# Fitting an antibody to the helical face of a putative dehydratase

An arginine projects from a helix on the target, a putative pterin-4-alpha-carbinolamine dehydratase from Nocardioidaceae. One turn along sits a glutamate, and beyond that the helix ends in a stretch of alanines and glycines. The binder facing this surface is an antibody Fv.

Target sequence: MGETLSDQQVHDAGLSGWALRDDALHLHCATGDFATGLALVNEVGAAAEDANHHPDIDLRYGEVTIRLSSHDVGGVSERDVALARRISELAAGAGVKTTAG

Starting Fv: VH: QVQLPESGPRLVKPSETLSLTCSVSGESITVDLARWTWIRQHPGKGLEWIGNIFFDGDTNYSPSLKTRLTISIDTSKNQFYLRLNSATAADTAVYYCARRRWSYDEESEFWKLSAVWGQGTTVTVSS VL: DIVMTQSPLSLPVTPGEPASISCRSSQSLVTPLGIKRIDWYLQKPGQSPQLLIYLASNRASGVPDRFSGSGSGTYFTLKISRVEAEDVGVYYCMQSSPTLYTFGQGTKVEIK

All structures and outcomes here are computed predictions, plausible but unverified by experiment. H: and L: mark the antibody's heavy and light chains, numbered sequentially rather than by an antibody scheme. Target residues carry no prefix.

At the start, the arginine, R85, pairs with H:D56 and H:D58, and the glutamate, E89, with H:R35. CDR-H3 covers the helix end, while CDR-L1 reaches a second helix around E43. Each design is compared with the parent sequence, the best so far.

## Design 1

H:D56K in CDR-H2, together with L:L55I in CDR-L2, is predicted to be severely damaging. In the parent, the aspartate pairs with R85 and the leucine rests on G93. Lysine would bring like charges together, a plausible cause, but the variant has no reliable pose and the isoleucine could also contribute.

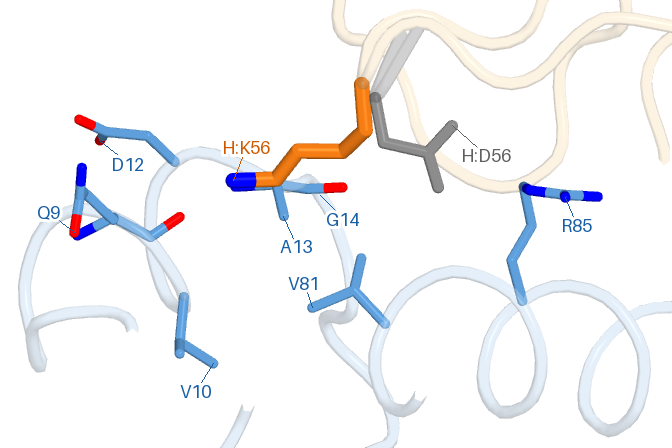
H:D56K laid onto the parent's pose near A13, V81 and R85, with the old side chain gray, the new one orange and target residues blue. Throughout, dashed lines are the polar contacts of just the one model drawn; the text follows the consensus of the predictions, so the two can differ.

## Design 2

With L:L33I in CDR-L1 and L:P98D in CDR-L3, the design is far inferior by the score. L:L33 lies against T36, A39, L40, E43 and A94, whereas L:P98 has no consistent partner. Isoleucine branches closer to the backbone and may fit that patch poorly, or losing proline may loosen its loop. The modelled complex is too uncertain to decide.

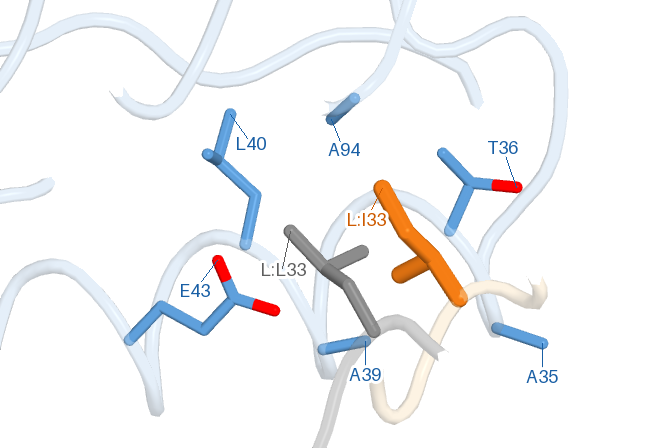
L:L33I beside T36, A39, L40, E43 and A94.

## Design 3

The adjacent CDR-H1 substitutions H:D32P and H:L33F are predicted to be very damaging. H:D32 touches G14 and hydrogen-bonds to S16, while H:L33 sits on S88 and E89. Proline removes the polar side chain and constrains the backbone, and phenylalanine needs more room. Either could disturb the loop, though no dependable pose shows how.

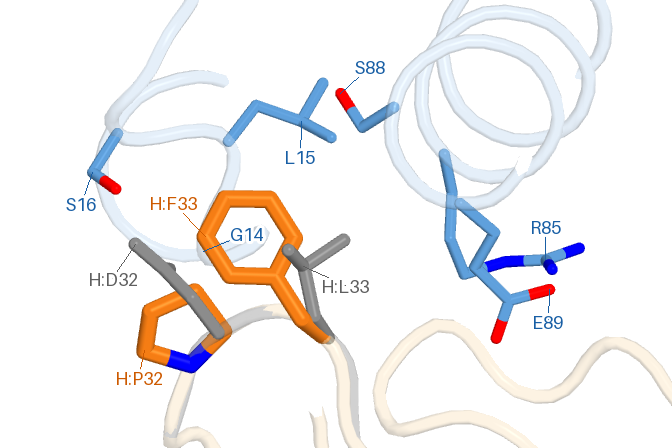
H:D32P and H:L33F laid onto the parent's pose near G14, S16, S88 and E89.

## Design 4

Combining H:D58E in CDR-H2 with L:L33N is predicted to be advantageous, and both enter the parent sequence. The antibody shifts: H:E58 lies against A51 where the aspartate paired with R85, H:F54 moves from R85 to R86, and H:D32 loses its bond to S16.

L:N33 exchanges leucine's broad packing for contact with T36 and hydrogen bonds to T36 and the A94 backbone. A small amide seems to suit this pose, although neither substitution is tested alone.

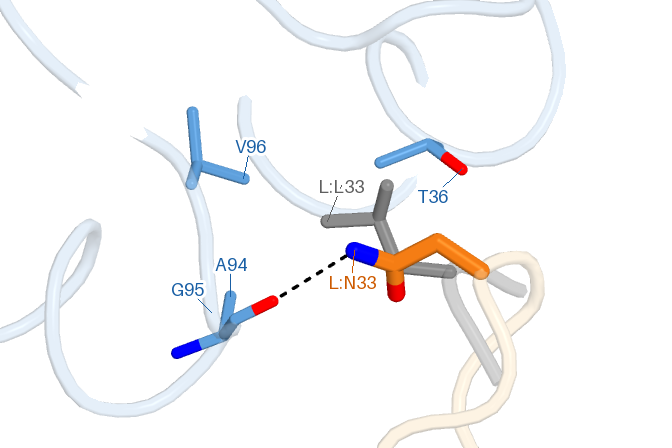
L:L33N near T36 and A94, with the old binder laid onto the new pose.

## Design 5

Making H:D56G alongside the reversion L:N33L gives a design far inferior by the score. The pose shifts again, and leucine recovers A39, L40 and E43. H:D56 has been resting on A82, whereas glycine only grazes R85. Since the leucine regains its packing, suspicion falls on the lost side chain and added flexibility in CDR-H2, but that is an inference.

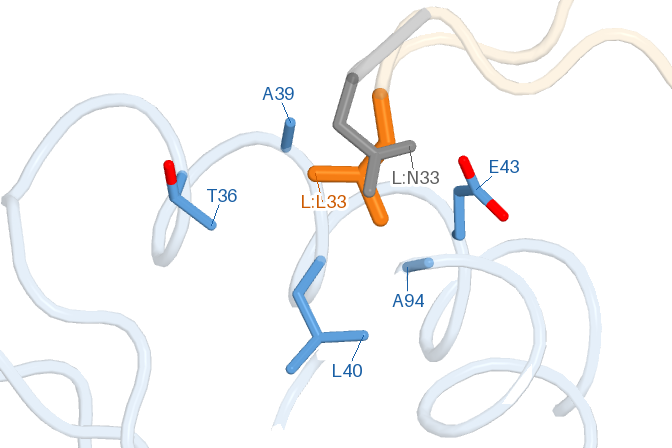
L:N33L near T36, A39, L40 and E43, with the old binder laid onto the new pose.

## Design 6

H:F55S in CDR-H2 plus H:E109D in CDR-H3 is superior by the score, and both are carried forward. Serine gives up most of the phenylalanine's contact with R85. H:D109 forms a salt bridge with K97, where the longer glutamate had no stable partner. The shorter acid may position its charge better, or removing the ring may ease the fit of CDR-H2.

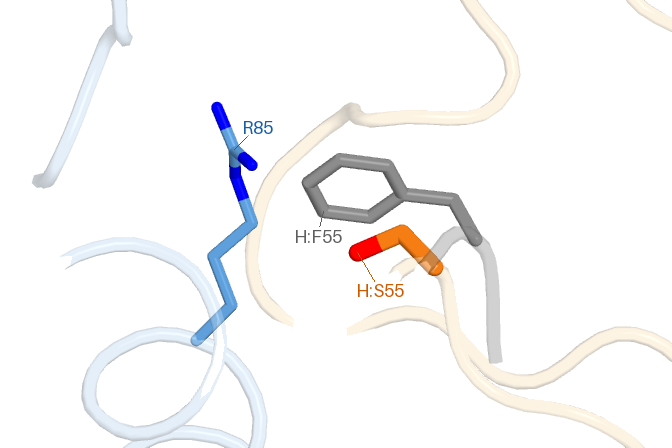
H:F55S beside R85.

## Design 7

The pair H:S55G and L:P32D is predicted to be strongly damaging. Glycine loses serine's marginal contact with R85, and in CDR-L1 the aspartate hardly reaches A35 and A39, on which proline sat. L:R37 also loses a hydrogen bond to the G93 backbone. Both substitutions may loosen their loops, and a carboxylate is a poor match for alanine methyl groups.

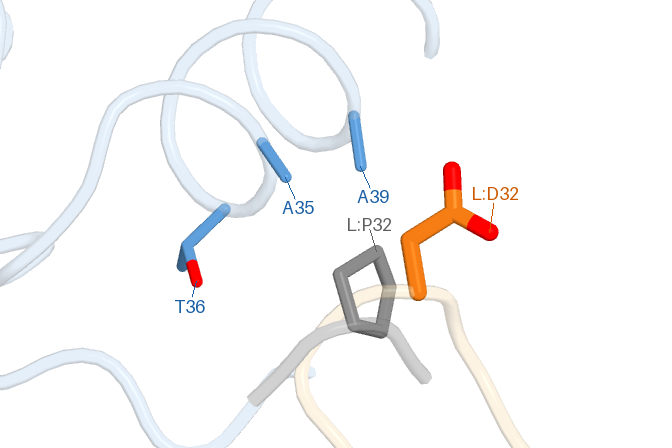
L:P32D beside A35, T36 and A39.

## Design 8

H:F54G with H:D109S is predicted to be tolerated, with no clear gain, so the parent sequence stays. The CDR-H2 ring's contact with R86 disappears, as does the salt bridge to K97. Meanwhile H:E58 pairs with R86 and the L:P98 backbone hydrogen-bonds to it. These new interactions may compensate, and neither original side chain appears indispensable in this pose.

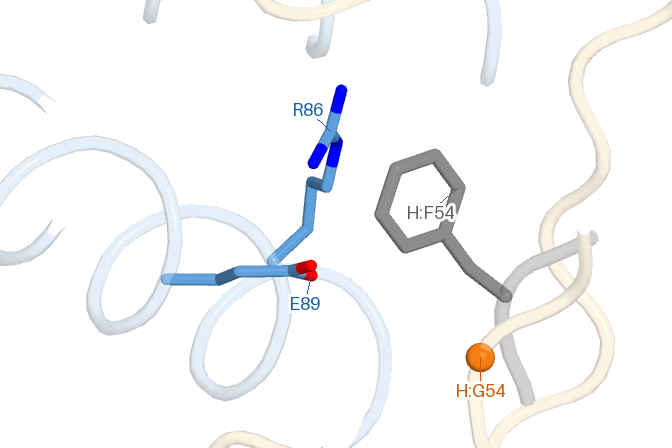
H:F54G beside R86 and E89.

## Design 9

Introducing H:F110L in CDR-H3 and L:R37N in CDR-L1 leaves the design far inferior by the score. In the parent, H:F110 covers G95, while L:R37 pairs with E43 and hydrogen-bonds to the G93 backbone. The variant docks differently, with the leucine making no lasting contact and the asparagine just brushing Q8. Losing both holds on the helix end may release the antibody from its earlier position.

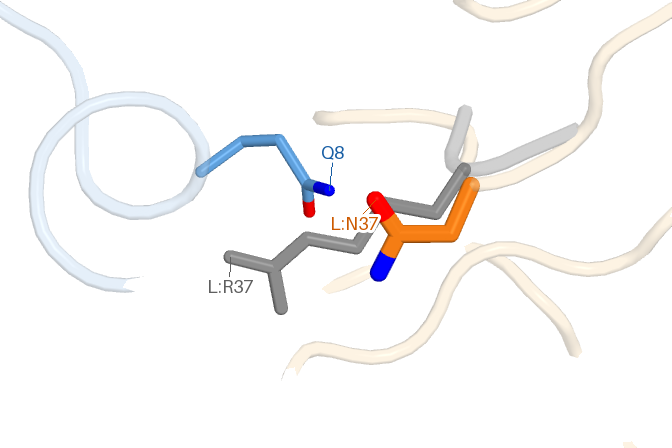
L:R37N near Q8, with the old binder laid onto the new pose.

## Design 10

In CDR-H1, H:T30L and H:R35Y together are predicted to be highly damaging. H:L30 keeps the backbone hydrogen bond that threonine made to R85. H:Y35 lies against E89 and bonds to its backbone, but cannot replace arginine's charge. The lost salt bridge to E89 is the likelier cause, even though neighboring binder residues gain contact with that glutamate.

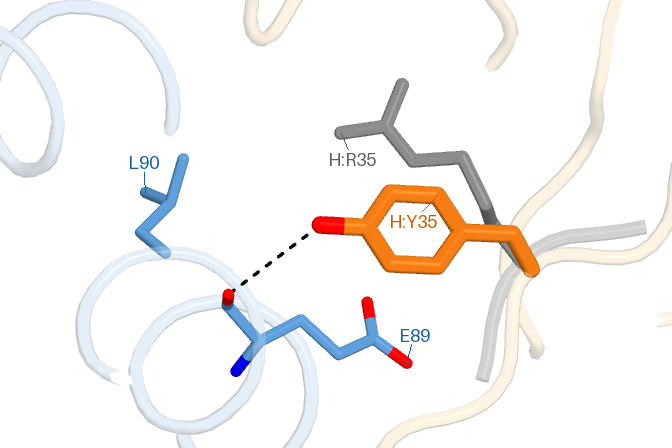
H:R35Y beside E89 and L90.

## Design 11

L:N33L, now paired with L:R37Y, is superior by the score, and both join the parent sequence. Leucine replaces asparagine's contacts with packing across A39, L40, E43 and A94, and its backbone hydrogen-bonds to E43. Tyrosine gives up arginine's bonds to E43 and G93 and only skims L90.

The pose shifts, bringing H:T30 onto D12 and H:D32 back to G14 and S16. The gain may come from this overall reseating. In hindsight, leucine alone is unlikely to explain design 5, and the lost E43 salt bridge alone is unlikely to explain design 9.

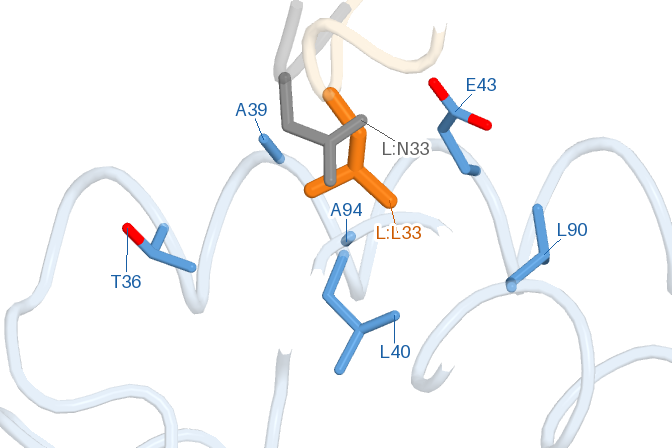
L:N33L near A39, L40, E43 and A94, with the old binder laid onto the new pose.

## Design 12

H:D56Q and L:P32Y are predicted to be tolerated, leaving the score about level, and are not kept. Glutamine retains aspartate's contact with V81 and adds A13. L:Y32 leans on E43 with a backbone hydrogen bond, where proline now makes little contact. Those additions may be offset by H:R35 approaching the like-charged R85. In this pose, H:D56 apparently need not be acidic.

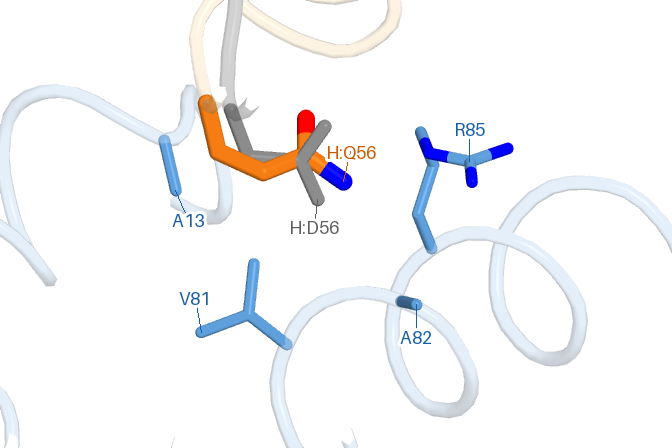
H:D56Q beside A13, V81, A82 and R85.

## Design 13

The design carrying H:S55Q and the CDR-L1 substitution L:I35V is inferior by the score. In the current parent, H:S55 hydrogen-bonds to the backbone of D12 and A13, while glutamine merely rests on A13. Valine keeps G93 and A94 but falls short of L90, which isoleucine reaches. One side chain seems too long for its job and the other too short, and either could account for the loss.

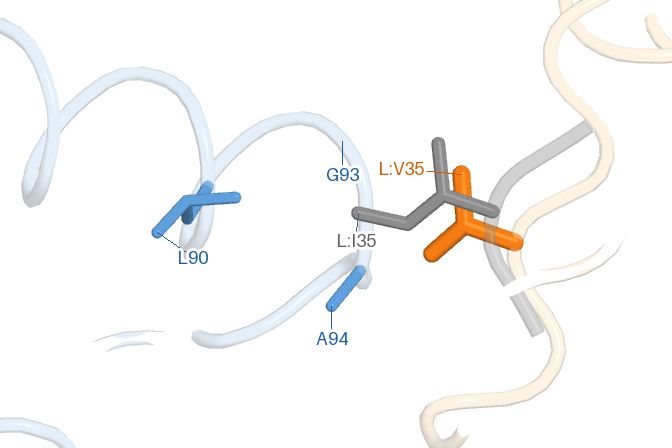
L:I35V beside L90, G93 and A94.

## Design 14

Restoring the starting CDR-H2 through H:S55F and H:E58D is predicted to be damaging. Phenylalanine touches A13 and V81 but has no hydroxyl to make serine's hydrogen bonds. Aspartate keeps the R85 salt bridge without glutamate's additional packing. As in design 13, H:T30 leaves D12 and H:L33 loses its backbone bond to G14, suggesting that a larger residue in place of H:S55 unseats the neighboring loop.

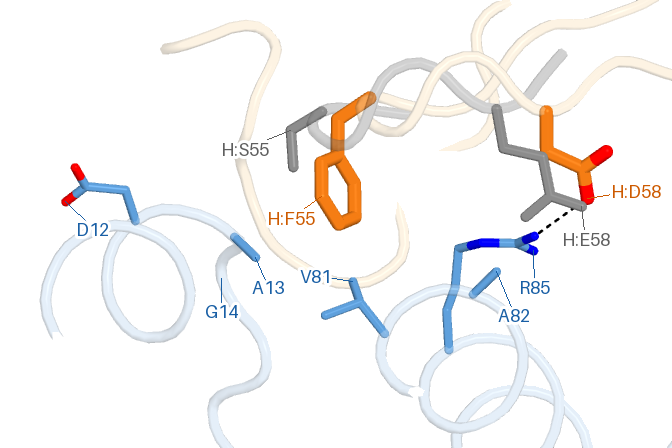
H:S55F and H:E58D beside D12, A13, V81 and R85.

## Design 15

H:L33N, combined with H:W111Y in CDR-H3, is far inferior by the score. Leucine's backbone bond to G14 and packing on S88 dwindle to faint contact with asparagine. Tyrosine keeps tryptophan's contacts with A92, G95 and V96, and adds K97 and hydrogen bonds to T98. The weakened CDR-H1 contact is the visible loss, though new polar bonds may also fail to repay the loss of a broad indole ring.

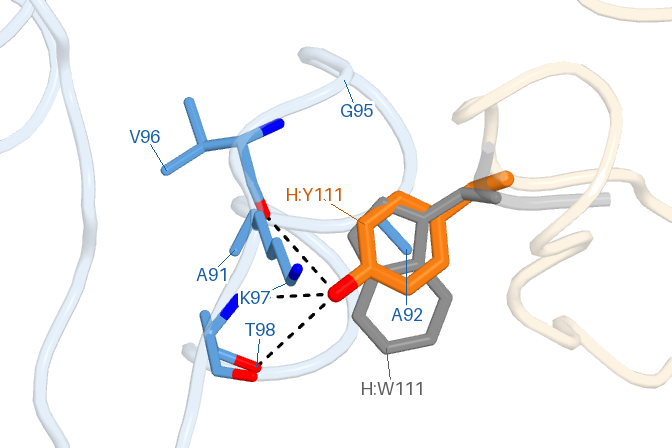
H:W111Y beside A92, G95, V96, K97 and T98.

## Design 16

Together, H:T30D and H:L33V are predicted to be severely damaging. H:D30 leaves threonine's partner D12 to pair with R85, and valine sits on E89 instead of G14 and S88. H:D32 loses S16, while H:D56 gains a salt bridge to R86. CDR-H1 appears to be drawn away from the target's G14 to S16 loop, and the new charge pairs do not make up for it.

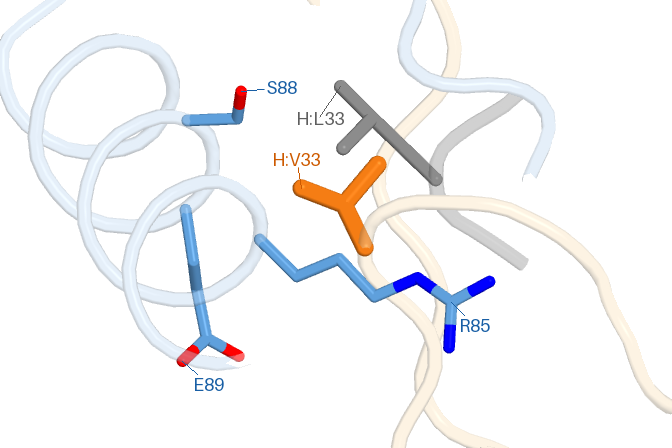
H:L33V beside R85, S88 and E89.

## Design 17

With H:Y104R in CDR-H3 and L:L33R, the result is far inferior by the score. The parent's tyrosine lies along K97, and its leucine covers A39, L40, E43 and A94. The model cannot place the variant with confidence. Repulsion from K97 and the cost of burying charge on a largely nonpolar patch are both reasonable guesses.

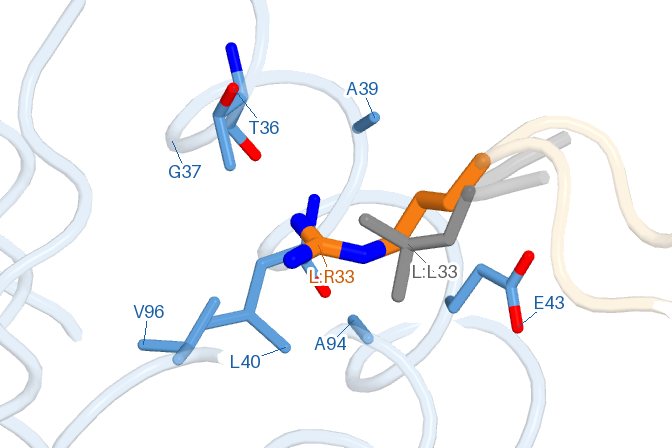
L:L33R laid onto the parent's pose near A39, L40, E43 and A94.

## The best design

Design 11 is the best overall, far superior to the start by the score and with a confidently predicted interface. It carries H:F55S, H:D58E, H:E109D and L:R37Y, with L:L33 restored.

Final Fv: VH: QVQLPESGPRLVKPSETLSLTCSVSGESITVDLARWTWIRQHPGKGLEWIGNIFSDGETNYSPSLKTRLTISIDTSKNQFYLRLNSATAADTAVYYCARRRWSYDEESDFWKLSAVWGQGTTVTVSS VL: DIVMTQSPLSLPVTPGEPASISCRSSQSLVTPLGIKYIDWYLQKPGQSPQLLIYLASNRASGVPDRFSGSGSGTYFTLKISRVEAEDVGVYYCMQSSPTLYTFGQGTKVEIK

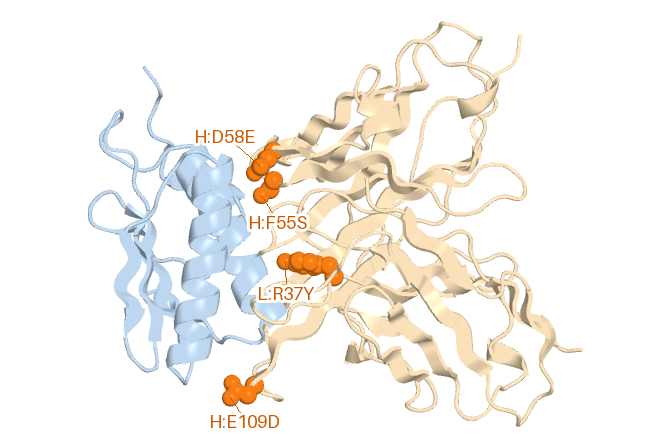
The final complex, with the target pale blue, the binder pale orange and side chains that differ from the start as orange spheres.

## What this target wants

The predictions favor complementary charges along the central helix: arginine at H:R35 for E89, and an acid at H:E58 long enough to lie along R85 as it pairs with it. Beside them, they favor a small hydrogen-bonding residue at H:S55 for the D12 and A13 backbone, with polar H:D32 on S16 and leucine H:L33 spanning G14 and S88.

At the helix end, the favored model lays aromatic H:W102 and H:W111 over alanine and glycine, while aliphatic L:I35 reaches L90. K97 meets H:Y104 and H:D109, although that salt bridge appears dispensable in an earlier pose. The patch around A39 and L40 takes leucine at L:L33 in the final pose, while asparagine suits a shifted one.

The predictions disfavor designs that replace H:L33, remove the charge of H:R35, enlarge H:S55, put glycine at H:S55 or H:D56, or add positive charge at H:D56, H:Y104 or L:L33. Each warning rests on paired substitutions, so individual blame remains inferred. Extra hydrogen bonds or salt bridges are no assurance of better predicted binding when the surrounding loops lose their seating.